Our target is a WYL domain-containing protein from Shouchella; the stretch shown may be just one domain of it.

Target sequence: MMIRLLNRAATEQGRVELIYEAKNKKLTQREVTVYTVTETHVFCYCHLKNAYRAFALDHILSCAWLTNKRGNRSLIG

The parent sequence we start from is an antibody Fv, heavy chain (H:) then light chain (L:), with each chain numbered sequentially as shown: VH: QVQLQESGPGLVKPSETLSLTCTVSGGLMSIYLWSWIRQPPGKGLEWIGYIFGRRGTDYNPSLKSRVTISVDTAKNQFSLNLNSVTAADTAVYYCARSDWLDSEYSGHINSMAVWGQGTPVTVSS VL: DIVMTQSPLSLPVTPGEPASMSCRSSQSLVDSDGDTLLDWYLQKPGQSPQLLIYLASNRLSGVSDRFSGSGSGTNFTLKISRVEAEDVGVYYCMQGRQLPYTFGPGTKVDIK

Predicted complex (target, then binder):
Amino acid sequence: MMIRLLNRAATEQGRVELIYEAKNKKLTQREVTVYTVTETHVFCYCHLKNAYRAFALDHILSCAWLTNKRGNRSLIG
Amino acid sequence: QVQLQESGPGLVKPSETLSLTCTVSGGLMSIYLWSWIRQPPGKGLEWIGYIFGRRGTDYNPSLKSRVTISVDTAKNQFSLNLNSVTAADTAVYYCARSDWLDSEYSGHINSMAVWGQGTPVTVSS
Amino acid sequence: DIVMTQSPLSLPVTPGEPASMSCRSSQSLVDSDGDTLLDWYLQKPGQSPQLLIYLASNRLSGVSDRFSGSGSGTNFTLKISRVEAEDVGVYYCMQGRQLPYTFGPGTKVDIK
Repeated sequence: MMIRLLNRAATEQGRVELIYEAKNKKLTQREVTVYTVTETHVFCYCHLKNAYRAFALDHILSCAWLTNKRGNRSLIG
Repeated sequence: QVQLQESGPGLVKPSETLSLTCTVSGGLMSIYLWSWIRQPPGKGLEWIGYIFGRRGTDYNPSLKSRVTISVDTAKNQFSLNLNSVTAADTAVYYCARSDWLDSEYSGHINSMAVWGQGTPVTVSS
Repeated sequence: DIVMTQSPLSLPVTPGEPASMSCRSSQSLVDSDGDTLLDWYLQKPGQSPQLLIYLASNRLSGVSDRFSGSGSGTNFTLKISRVEAEDVGVYYCMQGRQLPYTFGPGTKVDIK
């Protein structure tokens, strides 16, 4: 399910919210534009860092599609 | 082993467009930052800009109005166009790839781990 | 723009002895994840730059363990534990914290 959402986001250049386990095992919320998905990582522009980043798939706890310019969620929960 | 090679004219007339191409030996282009950097004679390094994959670009504001970076994935190439050149644009031009360099849980992809050999460009009448 | 400075600009060295050089940024290079976005590059005579250290202290694979980077915030140090003739060249620091990415002016390392 997560991989399907990320692959669609890569195709559509969609904006996605990630709940991601960062260093120190802190959970963080990241708004990203998805570019490429591999077997192990997703390659994105991270709007929190204003930088391109690679996120390890096994540290993404959840993801959701964002539907507006401000990144508000509109997904069925 | 990835190799980068710059190509293009070594001499460009003032007011014309400088066009350079970097040819990449093998590999995917879509998961790396592809950068151009220049070094005027006897001076330090200046970052020109990058492209992520095929479409995510950022440019040095000092050059932004004149610069375009693009990718041709079919040819494994990325290119630099710099419009309206002057003598101040005389430099050695380098292409570089930023590799994913691990930082615990999320990869740092902004450090330029692989460089071309550089190509000198002179802007002169 | 973040201004990068380096000292000394010229560093004469003796093979076999340690060497140390400094880099300073006009703003903190620490990002929201706590990473310090500072690279060190070496440009040997007649060659293109090569990455030595990323994120202030991490050696790129294949770089000799004689090189070590340290520092956080605005002050950074590159050390060579035992200088070799192949270490000659210009060492540049670069910040990747904020666009545009900017390099320091370089420290030129030469054999005495």

All the structures and all the outcomes that follow are computed, not measured, so hear every statement about binding as a prediction.

The first round makes two substitutions in the third heavy-chain loop, CDR-H3: H:Y105L and H:H108D. In the parent sequence, H:Tyr105 lies against the target's Tyr20, Ala22 and Lys23, and its backbone hydrogen-bonds to Tyr20. H:His108 has no lasting contact with the target. The double variant is a far better predicted binder, so both substitutions carry forward. H:Leu105 now only grazes the target's Ala22, Asn24 and Arg30, while H:Asp108 pairs backbone to backbone with Ala54. Nearby, H:Trp100 gives up His41 but gains Tyr52 and Arg53, and the backbone of H:Glu104 pairs with that of Asn24. Perhaps losing the bulky tyrosine lets the loop resettle, but the two changes share the credit.

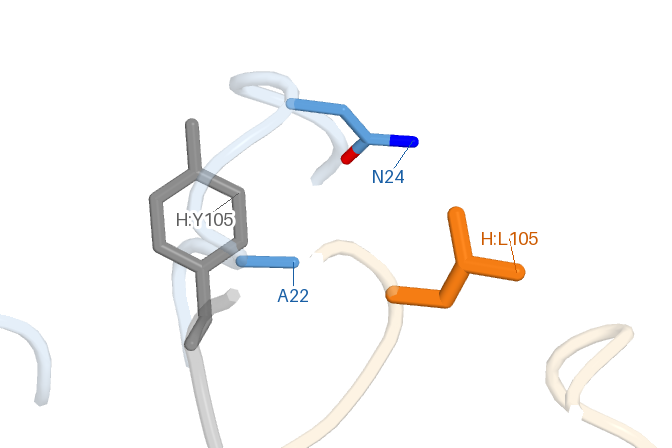
Close-up of H:Y105L near the target's Ala22 and Asn24, with the old side chain in gray, the new one in orange and the target's residues in blue. Only one of the repeated predictions is pictured each time, with dashes for its possible hydrogen bonds; some don't hold up in repeat predictions, and the text doesn't count them.

Next come H:S106T, L:D31T and L:D33L. H:Ser106, also in CDR-H3, hydrogen-bonds to the target's Arg30. The two aspartates sit in the first light-chain loop, CDR-L1: L:Asp31 forms salt bridges with the target's Lys49 and Arg53, and L:Asp33 does so with Arg30 and Lys49. This variant scores far below the parent sequence in the predictions, which stays as it was. The model finds no reliable placement for the new side chains, so there are no new contacts to read. A likely factor is charge: two acids facing a basic patch have been replaced by neutral residues.

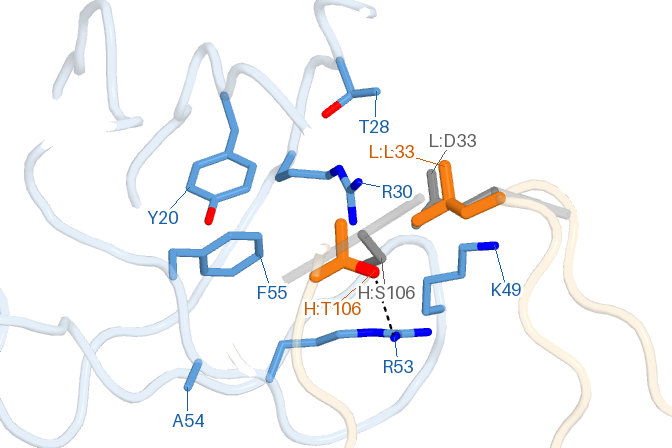
Close-up of H:S106T and L:D33L, with the target's Tyr20, Thr28, Arg30, Lys49, Arg53, Ala54 and Phe55.

The following round tries H:R54L, H:L105N and H:S106D. H:Arg54, in the second heavy-chain loop, CDR-H2, has no lasting contact; H:Leu105 grazes Ala22, Asn24 and Arg30; H:Ser106 hydrogen-bonds to Arg30. Together they make a far poorer predicted binder, and none is kept. Yet new contacts do appear. H:Asn105 reaches the target's Ala56 and His59, hydrogen-bonding to His59, and H:Asp106 forms a salt bridge with Arg53 while touching Tyr20 and Phe55. In exchange, H:Trp100 loses Tyr52 and Arg53. That loss may matter, but the contacts alone don't settle the result.

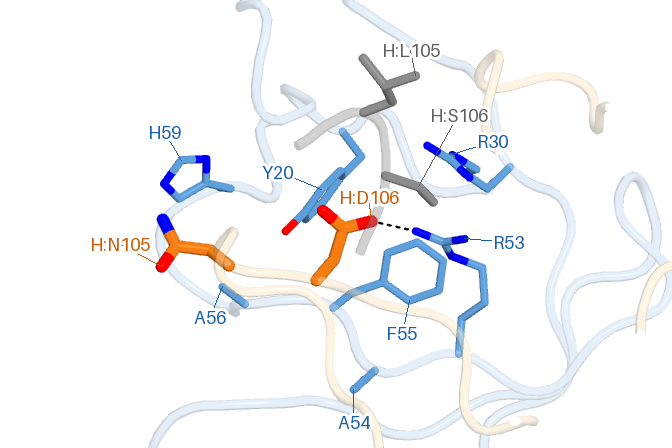
Close-up of H:S106D and H:L105N, with the target's Tyr20, Arg30, Arg53, Ala54, Phe55, Ala56 and His59.

Now H:G56I, H:D108P and L:D31T. H:Gly56, in CDR-H2, just reaches the target's Tyr52. H:Asp108 holds its backbone pairing with Ala54, and L:Asp31 its salt bridges with Lys49 and Arg53. The outcome is again a far poorer predicted binder, and the parent sequence stands. None of the three new residues can be placed with confidence. The loss of L:Asp31's negative charge beside two basic residues is one plausible cause, though this round can't separate it from the other two changes.

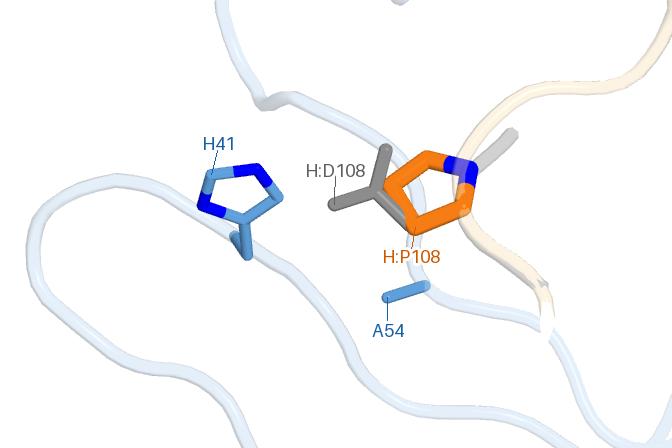
Close-up of H:D108P, with the target's His41 and Ala54.

We turn to the aromatic side of the site with H:I31F, H:F52L and H:G56R. H:Ile31, in the first heavy-chain loop, CDR-H1, rests on the target's Phe43. H:Phe52, in CDR-H2, sits among Tyr35, Phe43 and Tyr52, and H:Gly56 grazes Tyr52. Predicted binding falls far below that of the parent sequence, which is retained, and the variant has no dependable pose. Leucine at position 52 gives up an aromatic ring among three aromatic neighbors, which may contribute.

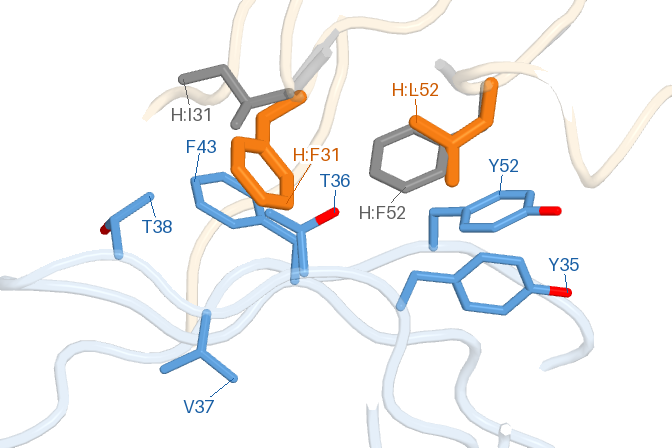
Close-up of H:I31F and H:F52L, with the target's Tyr35, Thr36, Val37, Thr38, Phe43 and Tyr52.

The next round pairs H:L105N with H:S106D, this time leaving H:Arg54 alone. The starting contacts are familiar: light touches from H:Leu105, and a hydrogen bond from H:Ser106 to Arg30. The pair is still a far poorer predicted binder and is set aside, so H:R54L isn't needed for the drop. The pose shifts. H:Asn105 lies against the target's Lys23 and hydrogen-bonds to His59; H:Asp106 forms a salt bridge with Arg53 and a hydrogen bond to Tyr20. But H:Glu104 loses its backbone pairings with Lys23 and Asn24, and H:Asp108 loses its own with Ala54. Probably the new polar contacts don't repay that.

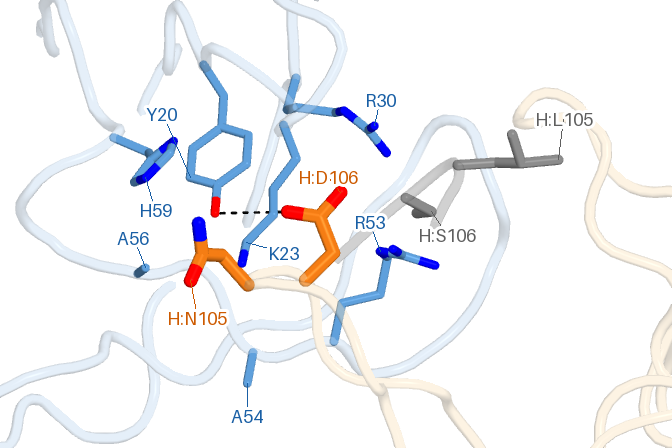
Close-up of H:S106D and H:L105N, with the target's Tyr20, Lys23, Arg30, Arg53, Ala54, Ala56 and His59.

What if H:S106D comes with H:I31Y instead? H:Ile31 rests on Phe43, and H:Ser106 hydrogen-bonds to Arg30. Here too the variant scores far below the parent sequence as a predicted binder, and we keep the parent. Neither new side chain has a trustworthy position. An acid near Arg30 looks reasonable on charge, so the available contacts don't explain this one.

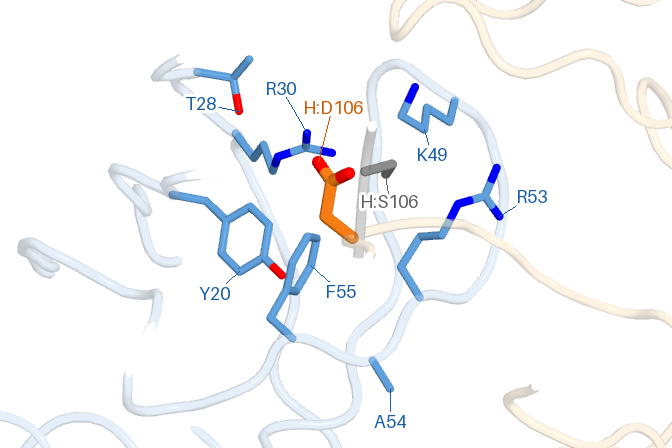
Close-up of H:S106D, with the target's Tyr20, Thr28, Arg30, Lys49, Arg53, Ala54 and Phe55.

Then H:L33Y and H:S103N. H:Leu33, in CDR-H1, lies against the target's Tyr52; H:Ser103, in CDR-H3, makes slight contact with Lys23. The result is a far poorer predicted binder, and neither substitution goes forward. No reliable pose emerges. Tyrosine is larger than leucine and may not fit in the same space, but H:S103N changes at the same time.

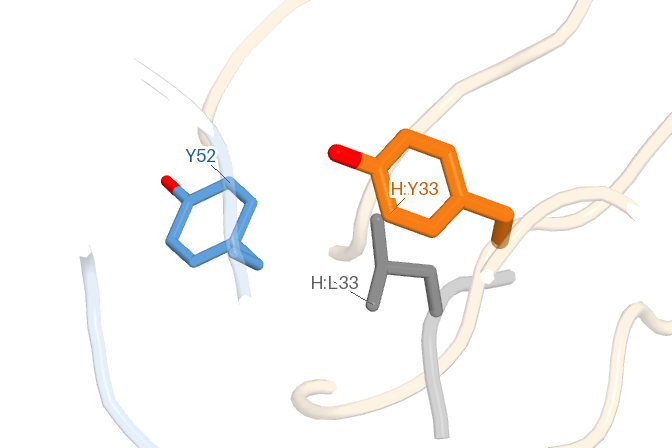
Close-up of H:L33Y, with the target's Tyr52.

Another round combines H:R55F and L:D33G. H:Arg55, in CDR-H2, lies along the target's Gln13, and L:Asp33 bridges Arg30 and Lys49. As a predicted binder the variant is far poorer, so the parent sequence remains. H:Phe55 does find Tyr35 and Thr36, and L:Asp35 picks up a salt bridge with Lys49. L:Gly33, however, only brushes Lys49, and H:Glu104 loses both backbone pairings. Removing the acid at L:33 probably hurts, since glycine has no charge to offer the two basic residues.

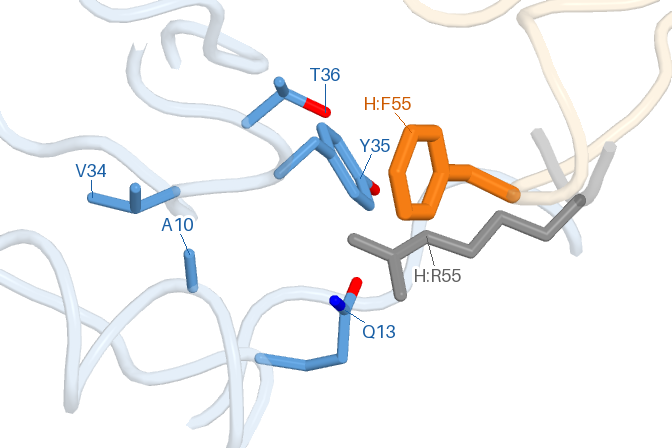
Close-up of H:R55F, with the target's Ala10, Gln13, Val34, Tyr35 and Thr36.

H:F52L returns, now with H:E104D and H:S106T. H:Phe52 touches Tyr35, Phe43 and Tyr52; H:Glu104 pairs through its backbone with Lys23 and Asn24; H:Ser106 hydrogen-bonds to Arg30. Once more we get a far poorer predicted binder with no settled pose, and nothing is adopted. The missing aromatic ring at position 52 is again a fair suspect, not a proven one.

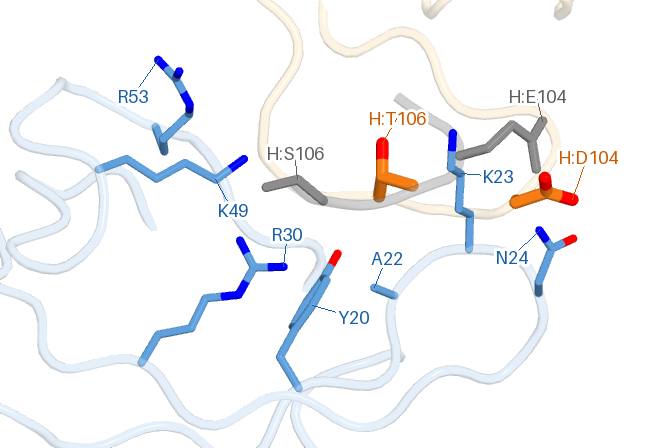
Close-up of H:S106T and H:E104D, with the target's Tyr20, Ala22, Lys23, Asn24, Arg30, Lys49 and Arg53.

In this round H:L105N joins H:D102E, both in CDR-H3. H:Asp102 forms a salt bridge with the target's Lys23, and H:Leu105 only grazes Ala22, Asn24 and Arg30. The variant is a better predicted binder than the parent sequence, and both substitutions are kept. H:Glu102 preserves the salt bridge, and H:Asn105 now hydrogen-bonds to Asn24. A polar side chain may simply suit that polar neighbor better than leucine does, although the pair was tested together.

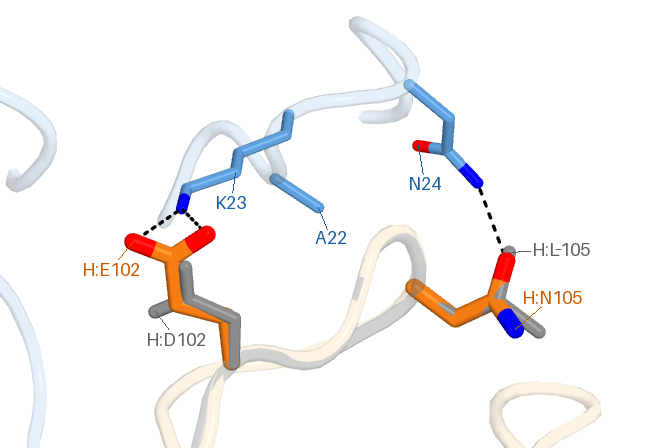
Close-up of H:L105N and H:D102E, with the target's Ala22, Lys23 and Asn24.

On that new parent sequence we place H:G53S, H:S106D and H:N110L. H:Gly53, in CDR-H2, has no lasting contact. H:Ser106 hydrogen-bonds to Arg30, and the side chain of H:Asn110, in CDR-H3, hydrogen-bonds to the backbone of Tyr52. This triple variant scores above its parent as a predicted binder, and all three changes carry forward. H:Asp106 forms salt bridges with Arg30, Lys49 and Arg53, H:Ser53 touches Tyr35, and H:Leu110 merely skims Tyr52. An acid among three basic residues is the likeliest help, but its partners may contribute.

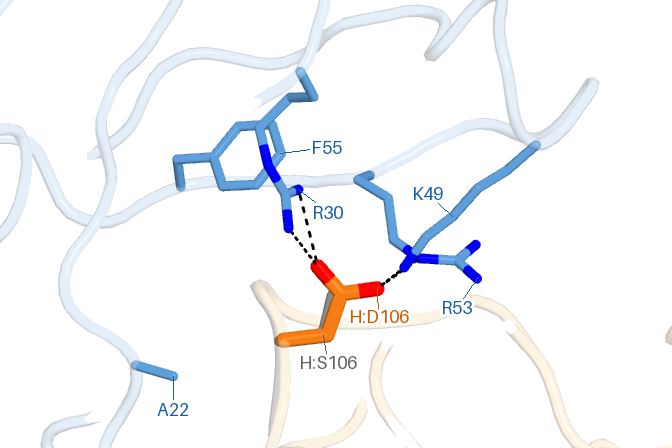
Close-up of H:S106D, with the target's Ala22, Arg30, Lys49, Arg53 and Phe55.

Next, H:G56W and H:D108T. H:Gly56 grazes Tyr35 and Tyr52, while H:Asp108 pairs backbone to backbone with Ala54. The pair makes a far poorer predicted binder, and the parent sequence holds. Neither residue is placed reliably. Tryptophan is vastly larger than glycine, so crowding is possible.

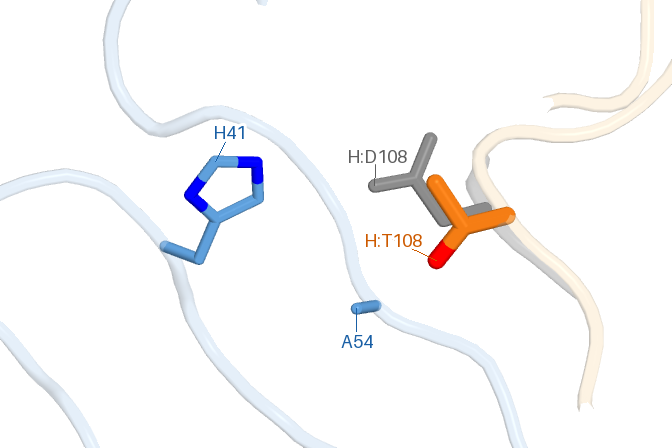
Close-up of H:D108T, with the target's His41 and Ala54.

Consider H:S30R, H:I31Y and H:G56I. H:Ser30, in CDR-H1, lightly meets Thr36; H:Ile31 rests on Thr36 and Phe43; H:Gly56 grazes Tyr35 and Tyr52. Predicted binding is far poorer, and all three are dropped. Oddly, H:Tyr31 keeps Thr36 and Phe43 and adds Thr38, and H:Ile56 lies against Tyr35, while H:Arg30 finds no steady partner. The contacts don't account for so large a fall.

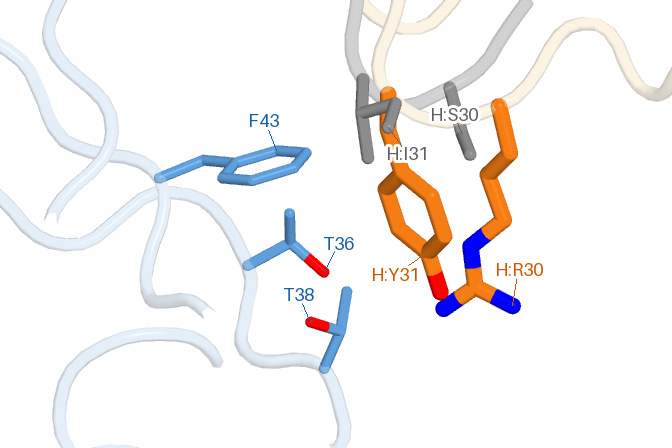
Close-up of H:I31Y and H:S30R, with the target's Thr36, Thr38 and Phe43.

One more round: H:M112I in CDR-H3 and L:L60A in the second light-chain loop, CDR-L2. Neither original residue has a lasting contact with the target. The variant is level with the parent sequence as a predicted binder, and the parent is retained. The new residues don't touch the target either, which fits the lack of change, though H:Arg55 gains a hydrogen bond to Gln13.

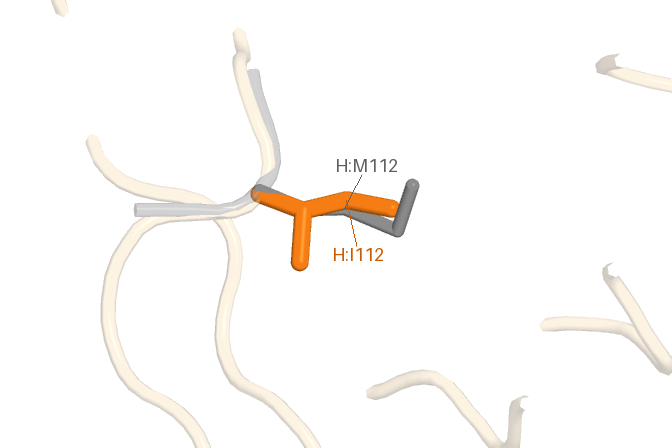
Close-up of H:M112I, with no target residue close enough to be drawn.

So the best design overall is the parent sequence that came out of the round with H:G53S, H:S106D and H:N110L. It also carries H:D102E, H:Y105N and H:H108D, and it is a far better predicted binder than the start.

Final sequence: VH: QVQLQESGPGLVKPSETLSLTCTVSGGLMSIYLWSWIRQPPGKGLEWIGYIFSRRGTDYNPSLKSRVTISVDTAKNQFSLNLNSVTAADTAVYYCARSDWLESENDGDILSMAVWGQGTPVTVSS VL: DIVMTQSPLSLPVTPGEPASMSCRSSQSLVDSDGDTLLDWYLQKPGQSPQLLIYLASNRLSGVSDRFSGSGSGTNFTLKISRVEAEDVGVYYCMQGRQLPYTFGPGTKVDIK

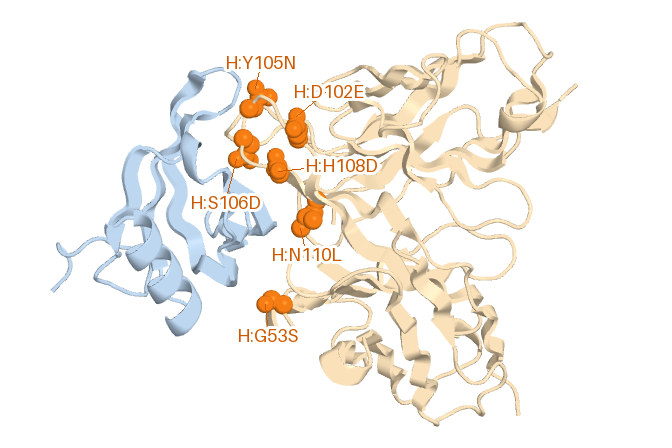
The whole final complex, target in pale blue and binder in pale orange, with the side chains that differ from the start shown as orange spheres.

What does this target want from a binder? First, the predictions favor acids facing its basic residues, Lys23, Arg30, Lys49 and Arg53. L:Asp31 and L:Asp33 do this work from the light chain, and every round that neutralizes either one is far poorer, always with other changes present. H:Glu102 answers Lys23. H:Asp106 suits the final design, yet the same substitution sits in three losing rounds, so its value seems to depend on its surroundings.

Second, they favor keeping the fitted hydrophobic and aromatic side chains near Tyr35, Phe43 and Tyr52: H:Ile31, H:Leu33 and H:Phe52. Larger aromatics at 31 or 33, or leucine at 52, appear only in losing combinations. H:Trp100, never substituted, spans Phe43 to Ala54 in the final model.

Third, they favor a CDR-H3 whose backbone can pair with the target: H:Glu104 with Lys23 and Asn24, H:Asp108 with Ala54. At 105, a small polar asparagine can meet Asn24, but it too fails in some company. Proline or threonine at 108 is best avoided, as is any side chain tried in place of H:Gly56, with the caution that none of these was tested alone.